The target is a DUF924 domain-containing protein, and the sequence shown may be a single domain of it. The site is mostly helical, with aromatic and aliphatic side chains among charged and polar ones. The binder is a nanobody, and both chains are numbered sequentially, without an antibody scheme.

Target: MNYQDILTFWFKDCEPSQWFTKDLAFDEQIKASFSEIHSQVAKGETSAWRQTIEGRLAEIIILDQFSRNLYRDDPRSFAYDGMALVMTQEALKTEKTSLH

Starting nanobody: QVQLVESGGGLVQAGGSLRLSCAASGFSLILYIVWWYRQAPGKEREWVAAIVPIGDSTWYADSVKGRFTISRDNAKNTVYLQMNSLKPEDTAVYYCNVQLLFRLRSGLDYWGQGTQVTVSA

Predicted complex (target, then binder):
Amino acid sequence: MNYQDILTFWFKDCEPSQWFTKDLAFDEQIKASFSEIHSQVAKGETSAWRQTIEGRLAEIIILDQFSRNLYRDDPRSFAYDGMALVMTQEALKTEKTSLH
Amino acid sequence: QVQLVESGGGLVQAGGSLRLSCAASGFSLILYIVWWYRQAPGKEREWVAAIVPIGDSTWYADSVKGRFTISRDNAKNTVYLQMNSLKPEDTAVYYCNVQLLFRLRSGLDYWGQGTQVTVSA
């Protein structure tokens, strides 16, 4: 599984309503498809994805959004917020340098 | 200092066109979903269109489908709303909005000041 699979799922296969609606079937789909990659990203094992802004965005989605689907009604749903924030800040810093 | 500035509004006759711009300064739009909303006098704010940060997926409210097109120019750090075949019911203040993904959990939003669109019969 690579970061393009994450972006295709989230931005092409999903509709905006699915991002903000509690839906147990959608949660199970994410658990079945993305639990392994979520664990790898959470352990910092996807650093190669950070060579592109697309790969950085995929890591952020996994940590920020998929954590909510995996740990519905559980404090672990936001356990990765700090990591997602730092990764977002680094991604934006890289883009700011490119914008000169 | 983070800013979103809408522009391109004005007065137009029914059937006419306008192109709105949402320009960001102080931050890059590349990681954000960008939303356009509008609010007519005495009504609730409603979403109009959205565009993904990466790829070409777009979404539209049924009331504007086929008439409005959202587009993104990351090199200019700007999102556009092309509004064609305008109707008097499109009269509203139009706002752009970005949400930083991790901040959706905290409720933090960035909004522009809005741009007025008035469509005369």

All structures and effects here come from a prediction model, and real binding may differ. Edits are always to the nanobody, and each mutant is built from and compared with the incumbent, the best design so far.

## Mutant 1: L101->A

L101, in CDR3, only grazes target L57, I61, D64 and Q65. Shortening it to alanine is expected to help, and this mutant becomes the incumbent. A101 packs against target F11 and makes a backbone hydrogen bond to W10, while nanobody L104 reaches target D64. The smaller side chain probably lets the loop settle closer.

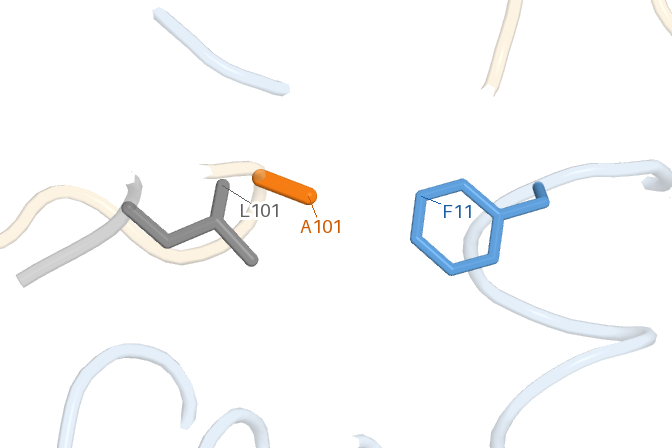
L101->A near target F11, with the old binder laid onto the new pose (old side chain gray, new one orange, target residues blue). These views use one predicted model apiece and draw its polar contacts as dashes; the text counts only contacts that most of the models share.

## Mutant 2: V52->Q

Glutamine replaces a CDR2 valine that rests on target F11. The mutant underperforms in silico. Q52 still touches F11, and nanobody D56 gains a salt bridge to target K12, but A101 loses its hydrogen bond. A compact nonpolar group may suit the aromatic ring better than a long amide does.

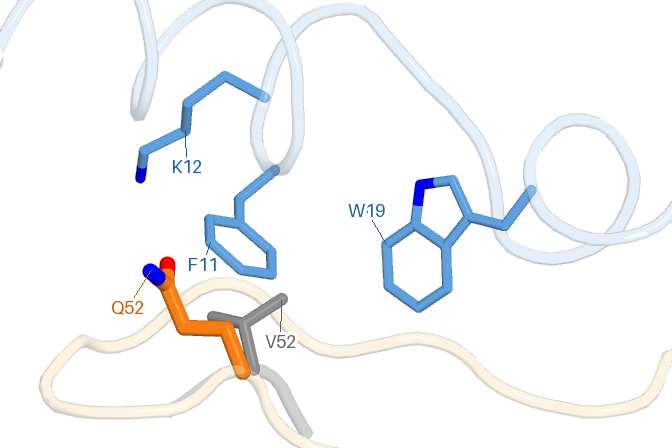
V52->Q with target F11, K12 and W19.

## Mutant 3: F102->G/L108->D

Both edits are in CDR3, where F102 packs against target L57, I60, I61, D64 and T88, and L108 has no stable contact. The pair comes out ahead in the prediction and is carried forward. G102 hardly touches the target and D108 stays clear, but nanobody R103 now lies against target I60 and forms a salt bridge with D64. Removing the ring plausibly makes room for the arginine, though neither edit is tested alone.

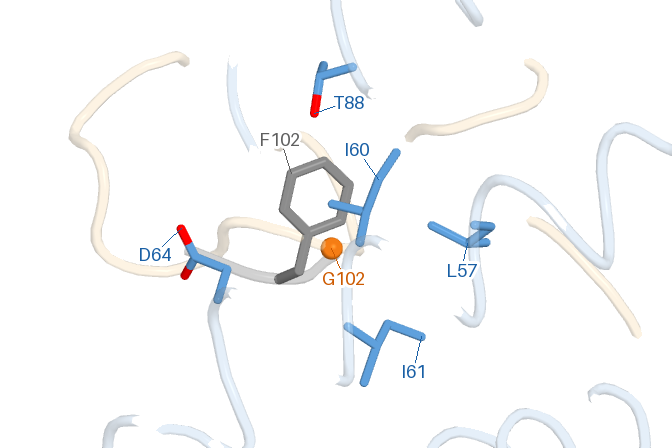
F102->G with target L57, I60, I61, D64 and T88.

## Mutant 4: G102->Y/L104->D

G102 makes only glancing contact, while L104 now sits on target W19 and F20. By the model, this mutant is much less likely to bind. Y102 packs against target I60, D64 and T88, but R103 loses its hold on I60 and D64, and D104 makes no lasting contact. Displacing the arginine, giving up the leucine's packing, or both could be responsible.

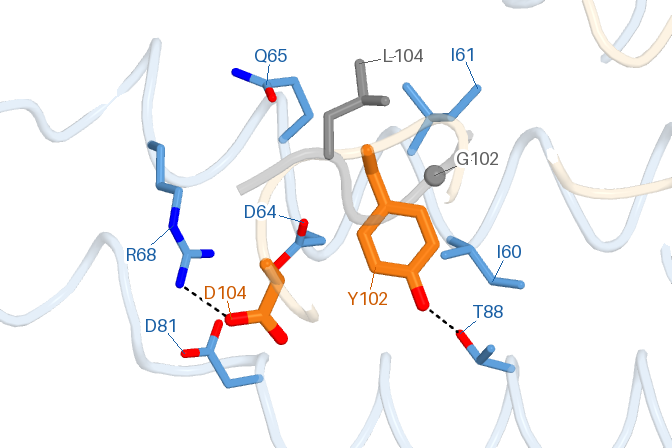
G102->Y/L104->D with target residues including I60, D64, Q65 and T88.

## Mutant 5: L31->E/S57->N

In CDR1, L31 lies against target I53, L57 and L92. In CDR2, S57 hydrogen-bonds to the backbone of target F11. The combination is computed to be strongly unfavorable. N57 keeps that bond, whereas E31 leaves target L57 and L92 and sits near the like charge of E95. The acid looks the likelier culprit, although the pairing leaves this open.

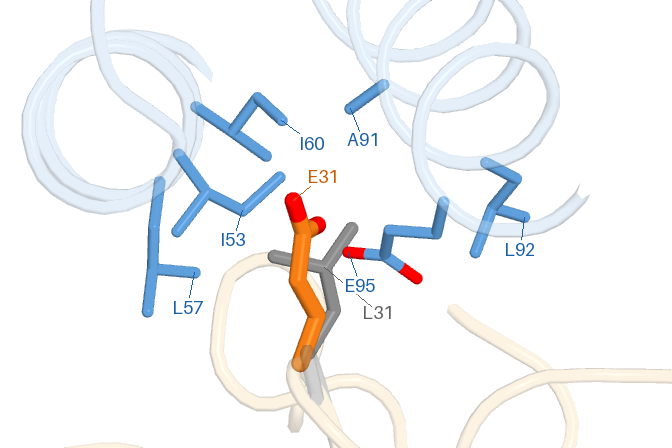
L31->E with target residues including I53, L57, L92 and E95.

## Mutant 6: S57->F/L104->K

These edits replace the serine bonded to target F11 and the leucine on target W19 and F20. They are expected to hurt badly. F57 packs against target F11 and K12 without the hydrogen bond. K104 leaves the aromatics, makes a backbone bond to target D64 and lies beside the positive R68. Lost contacts and charge repulsion may both contribute.

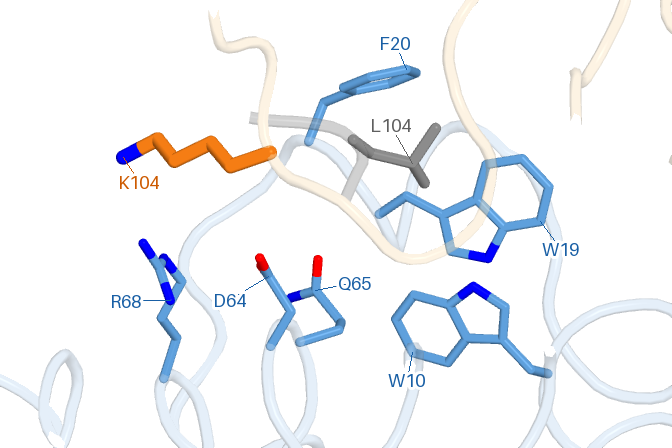
L104->K with target residues including W19, F20, D64 and R68.

## Mutant 7: S28->W

S28, in CDR1, brushes target L92, E95 and L99. With tryptophan here, the design comes out behind in the prediction. W28 does pack against target S98 and L99, so the contacts do not explain the setback.

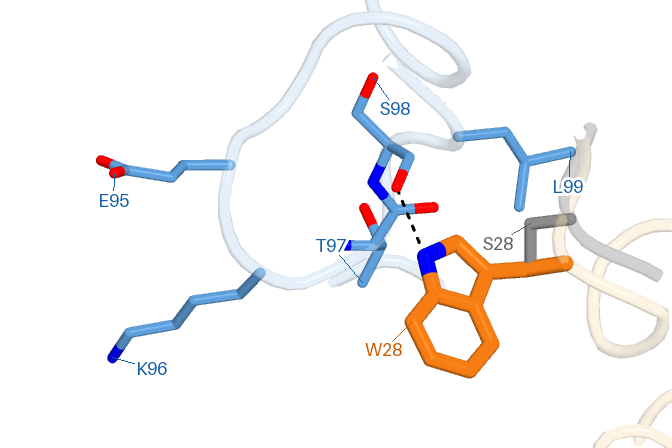
S28->W with target E95, K96, T97, S98 and L99.

## Mutant 8: I33->Q

I33, in CDR1, packs against target W19. The glutamine mutant underperforms by a wide margin in silico. Q33 keeps the contact, and a few others appear, including a salt bridge from nanobody R105 to target D81. A polar amide is presumably a poor substitute for branched hydrocarbon against the tryptophan ring.

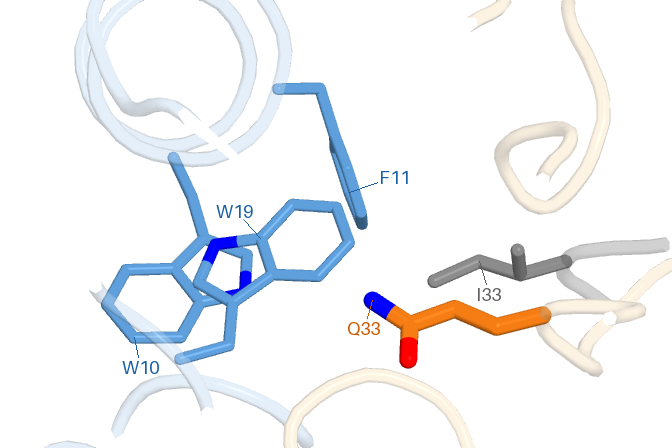
I33->Q with target W10, F11 and W19.

## Mutant 9: I33->P

The same isoleucine on target W19 now becomes proline. This is computed to be highly unfavorable. The model cannot place the nanobody with confidence, so there are no contacts to interpret. Proline restricts the backbone and lacks an amide hydrogen, which may distort this part of CDR1.

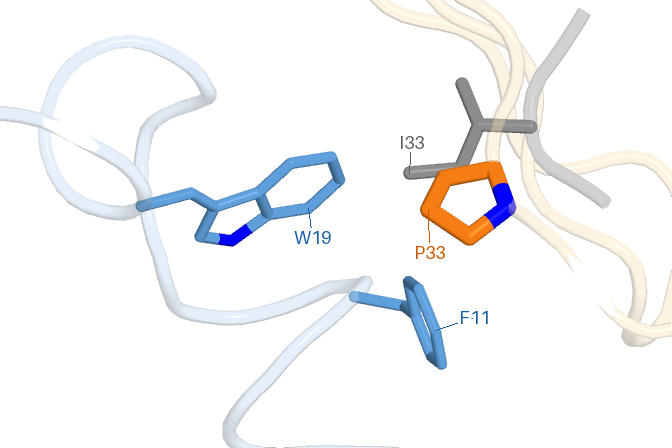
I33->P with target F11 and W19.

## Mutant 10: R105->I

R105, in CDR3, sits near target R72, another positive charge. Swapping it for isoleucine leaves the nanobody far less likely to bind, by the model. The pose shifts and I105 finds no steady partner. R103 comes off target I60 and L85, and L104 comes off target W19. Despite the apparent repulsion, R105 may help position the loop.

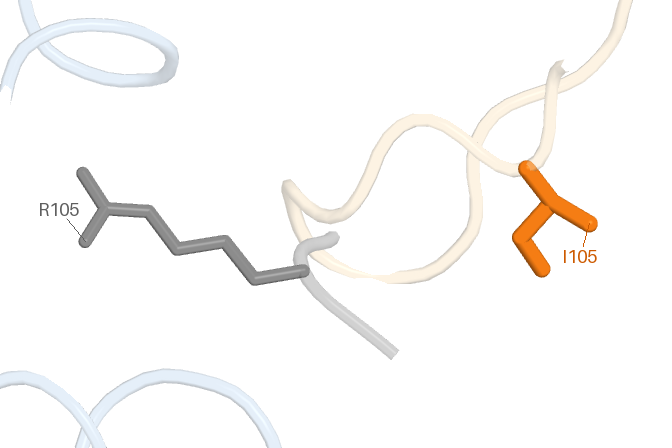
R105->I, with the old binder laid onto the new pose and no target residue close enough to draw.

## Mutant 11: G55->M

G55, in CDR2, has no consistent contact with the target. The methionine mutant outperforms in silico and takes over as the incumbent. M55 packs against target L7, F11 and K12, and its backbone hydrogen-bonds to K12. Nanobody S57 also bonds to K12, and Y32 meets target L92, while I30 and P53 give up some packing. The flexible nonpolar side chain seems to cover surface that glycine leaves unused.

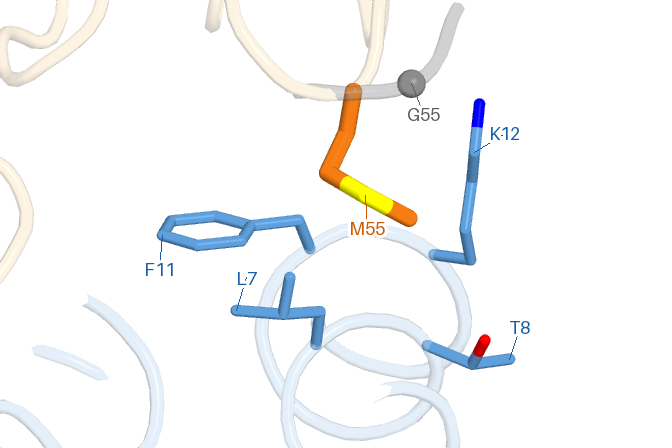
G55->M with target L7, T8, F11 and K12.

## Mutant 12: Y32->F/G102->S

In the incumbent, Y32 rests on target L92 and the G102 backbone hydrogen-bonds to target Q65. Together the edits come out far behind in the prediction. F32 stays on L92, but S102 bonds to target D64 in place of Q65, and nanobody L100 loses L92. Even a small side chain at 102 may rearrange CDR3, though the missing tyrosine hydroxyl could also matter.

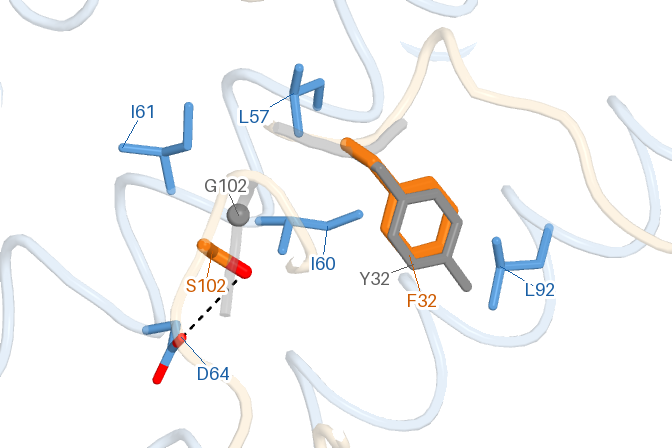
Y32->F/G102->S with target L57, I60, I61, D64 and L92.

## Mutant 13: A101->V

A101 is tucked against target F11 and L57. Enlarging it to valine is expected to hurt. V101 touches the same residues, but G102 loses its bond to target Q65 and R105 slips off target R68. Like the original leucine, valine may be too bulky for the loop to sit closely.

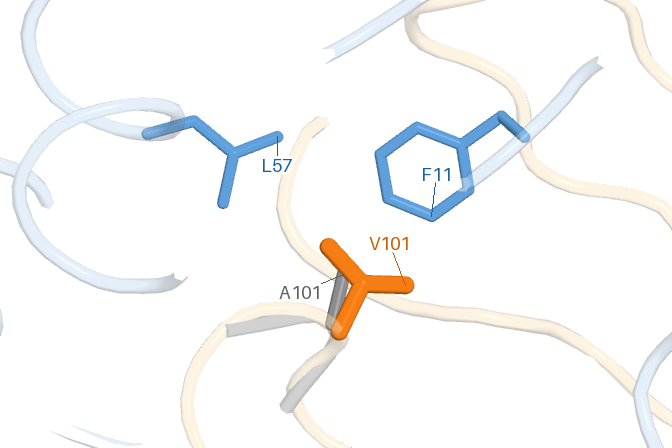
A101->V with target F11 and L57.

## Mutant 14: I33->Y/W35->E

I33 contacts target W19, and W35 covers target P16 and F20. The model makes this double mutant much less likely to bind. Y33 packs against target F11 and W19 and hydrogen-bonds to W10, but E35 has no stable contact, and M55 loses its bond to target K12. Uncovering the hydrophobic patch is a plausible cost, though the tyrosine may share the blame.

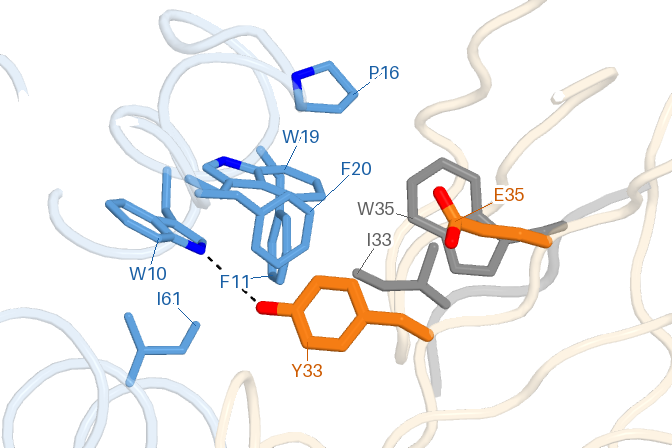
I33->Y/W35->E with target residues including W10, F11, P16, W19 and F20.

## Mutant 15: Q99->Y/L104->M

Q99, in CDR3, skims target F20, while L104 packs against target W19, F20 and Q65. The pair is computed to be unfavorable. Y99 makes no lasting contact, and M104 keeps the aromatics but not Q65. Nanobody L31 also loses target L57. The fit appears looser, and the effects of the two edits cannot be separated.

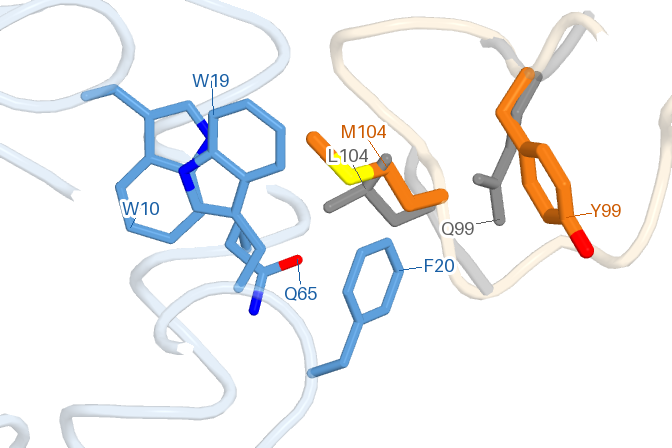
Q99->Y/L104->M with target W10, W19, F20 and Q65.

## Mutant 16: G102->E

Glutamate replaces the glycine whose backbone bonds to target Q65. The mutant underperforms heavily in silico. E102 presses against target I60 and the likewise negative D64, the Q65 bond is gone, and L100 loses target T88 and L92. Repulsion probably adds to crowding, since designs with aromatic or neutral side chains here also trail their glycine counterparts.

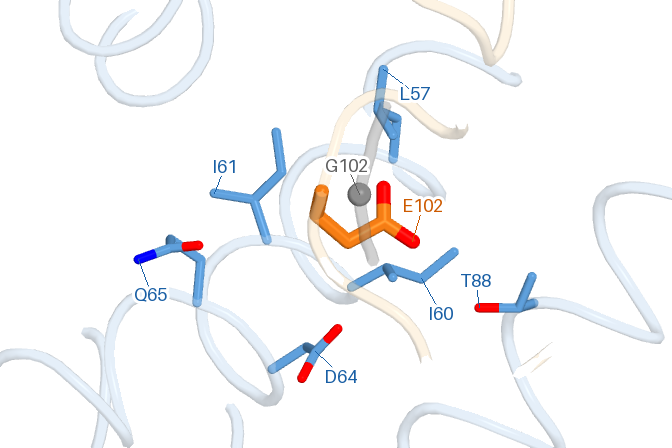
G102->E with target L57, I60, I61, D64, Q65 and T88.

## The resulting design

The best design is mutant 11, which carries G55->M/L101->A/F102->G/L108->D. It comes out far ahead of the starting nanobody in the prediction, with a confidently modelled interface.

Final nanobody: QVQLVESGGGLVQAGGSLRLSCAASGFSLILYIVWWYRQAPGKEREWVAAIVPIMDSTWYADSVKGRFTISRDNAKNTVYLQMNSLKPEDTAVYYCNVQLAGRLRSGDDYWGQGTQVTVSA

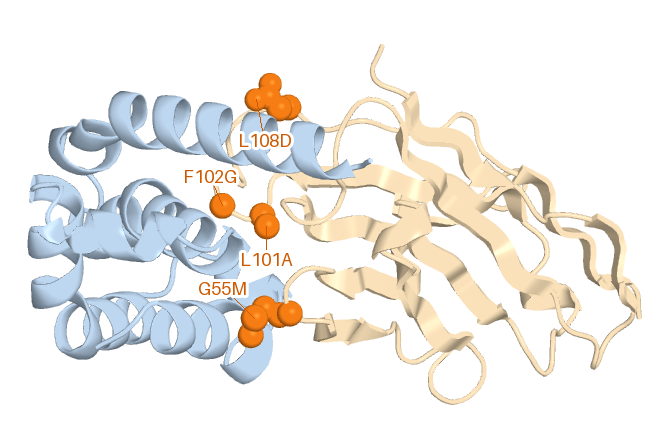
The whole final complex, with the target pale blue, the binder pale orange and the side chains that differ from the start as orange spheres.

## What the target wants

The predictions favor nonpolar cover for the target's hydrophobic patches. Nanobody V52, M55 and W59 surround target F11, with M55 extending to L7 and K12. Nanobody I33, W35 and L104 cover target P16, W19 and F20, and nanobody L31 lies across target I53, L57 and L92. Single edits support methionine at 55, valine at 52 and isoleucine at 33, while the evidence for 31, 35 and 104 comes only from paired edits.

In CDR3, the model prefers small residues, alanine at 101 and glycine at 102, followed by R103, which forms a salt bridge with target D64. R105 is worth keeping despite its positive neighbors. In CDR2, S57 supplies hydrogen bonds to target K12 and the F11 backbone.

The predictions argue against bulk at nanobody positions 28, 101 and 102, glutamine at 33 or 52, and proline at 33. They also disfavor an acid beside target D64 and, less certainly, charged replacements for the hydrophobic residues at 31, 35 and 104.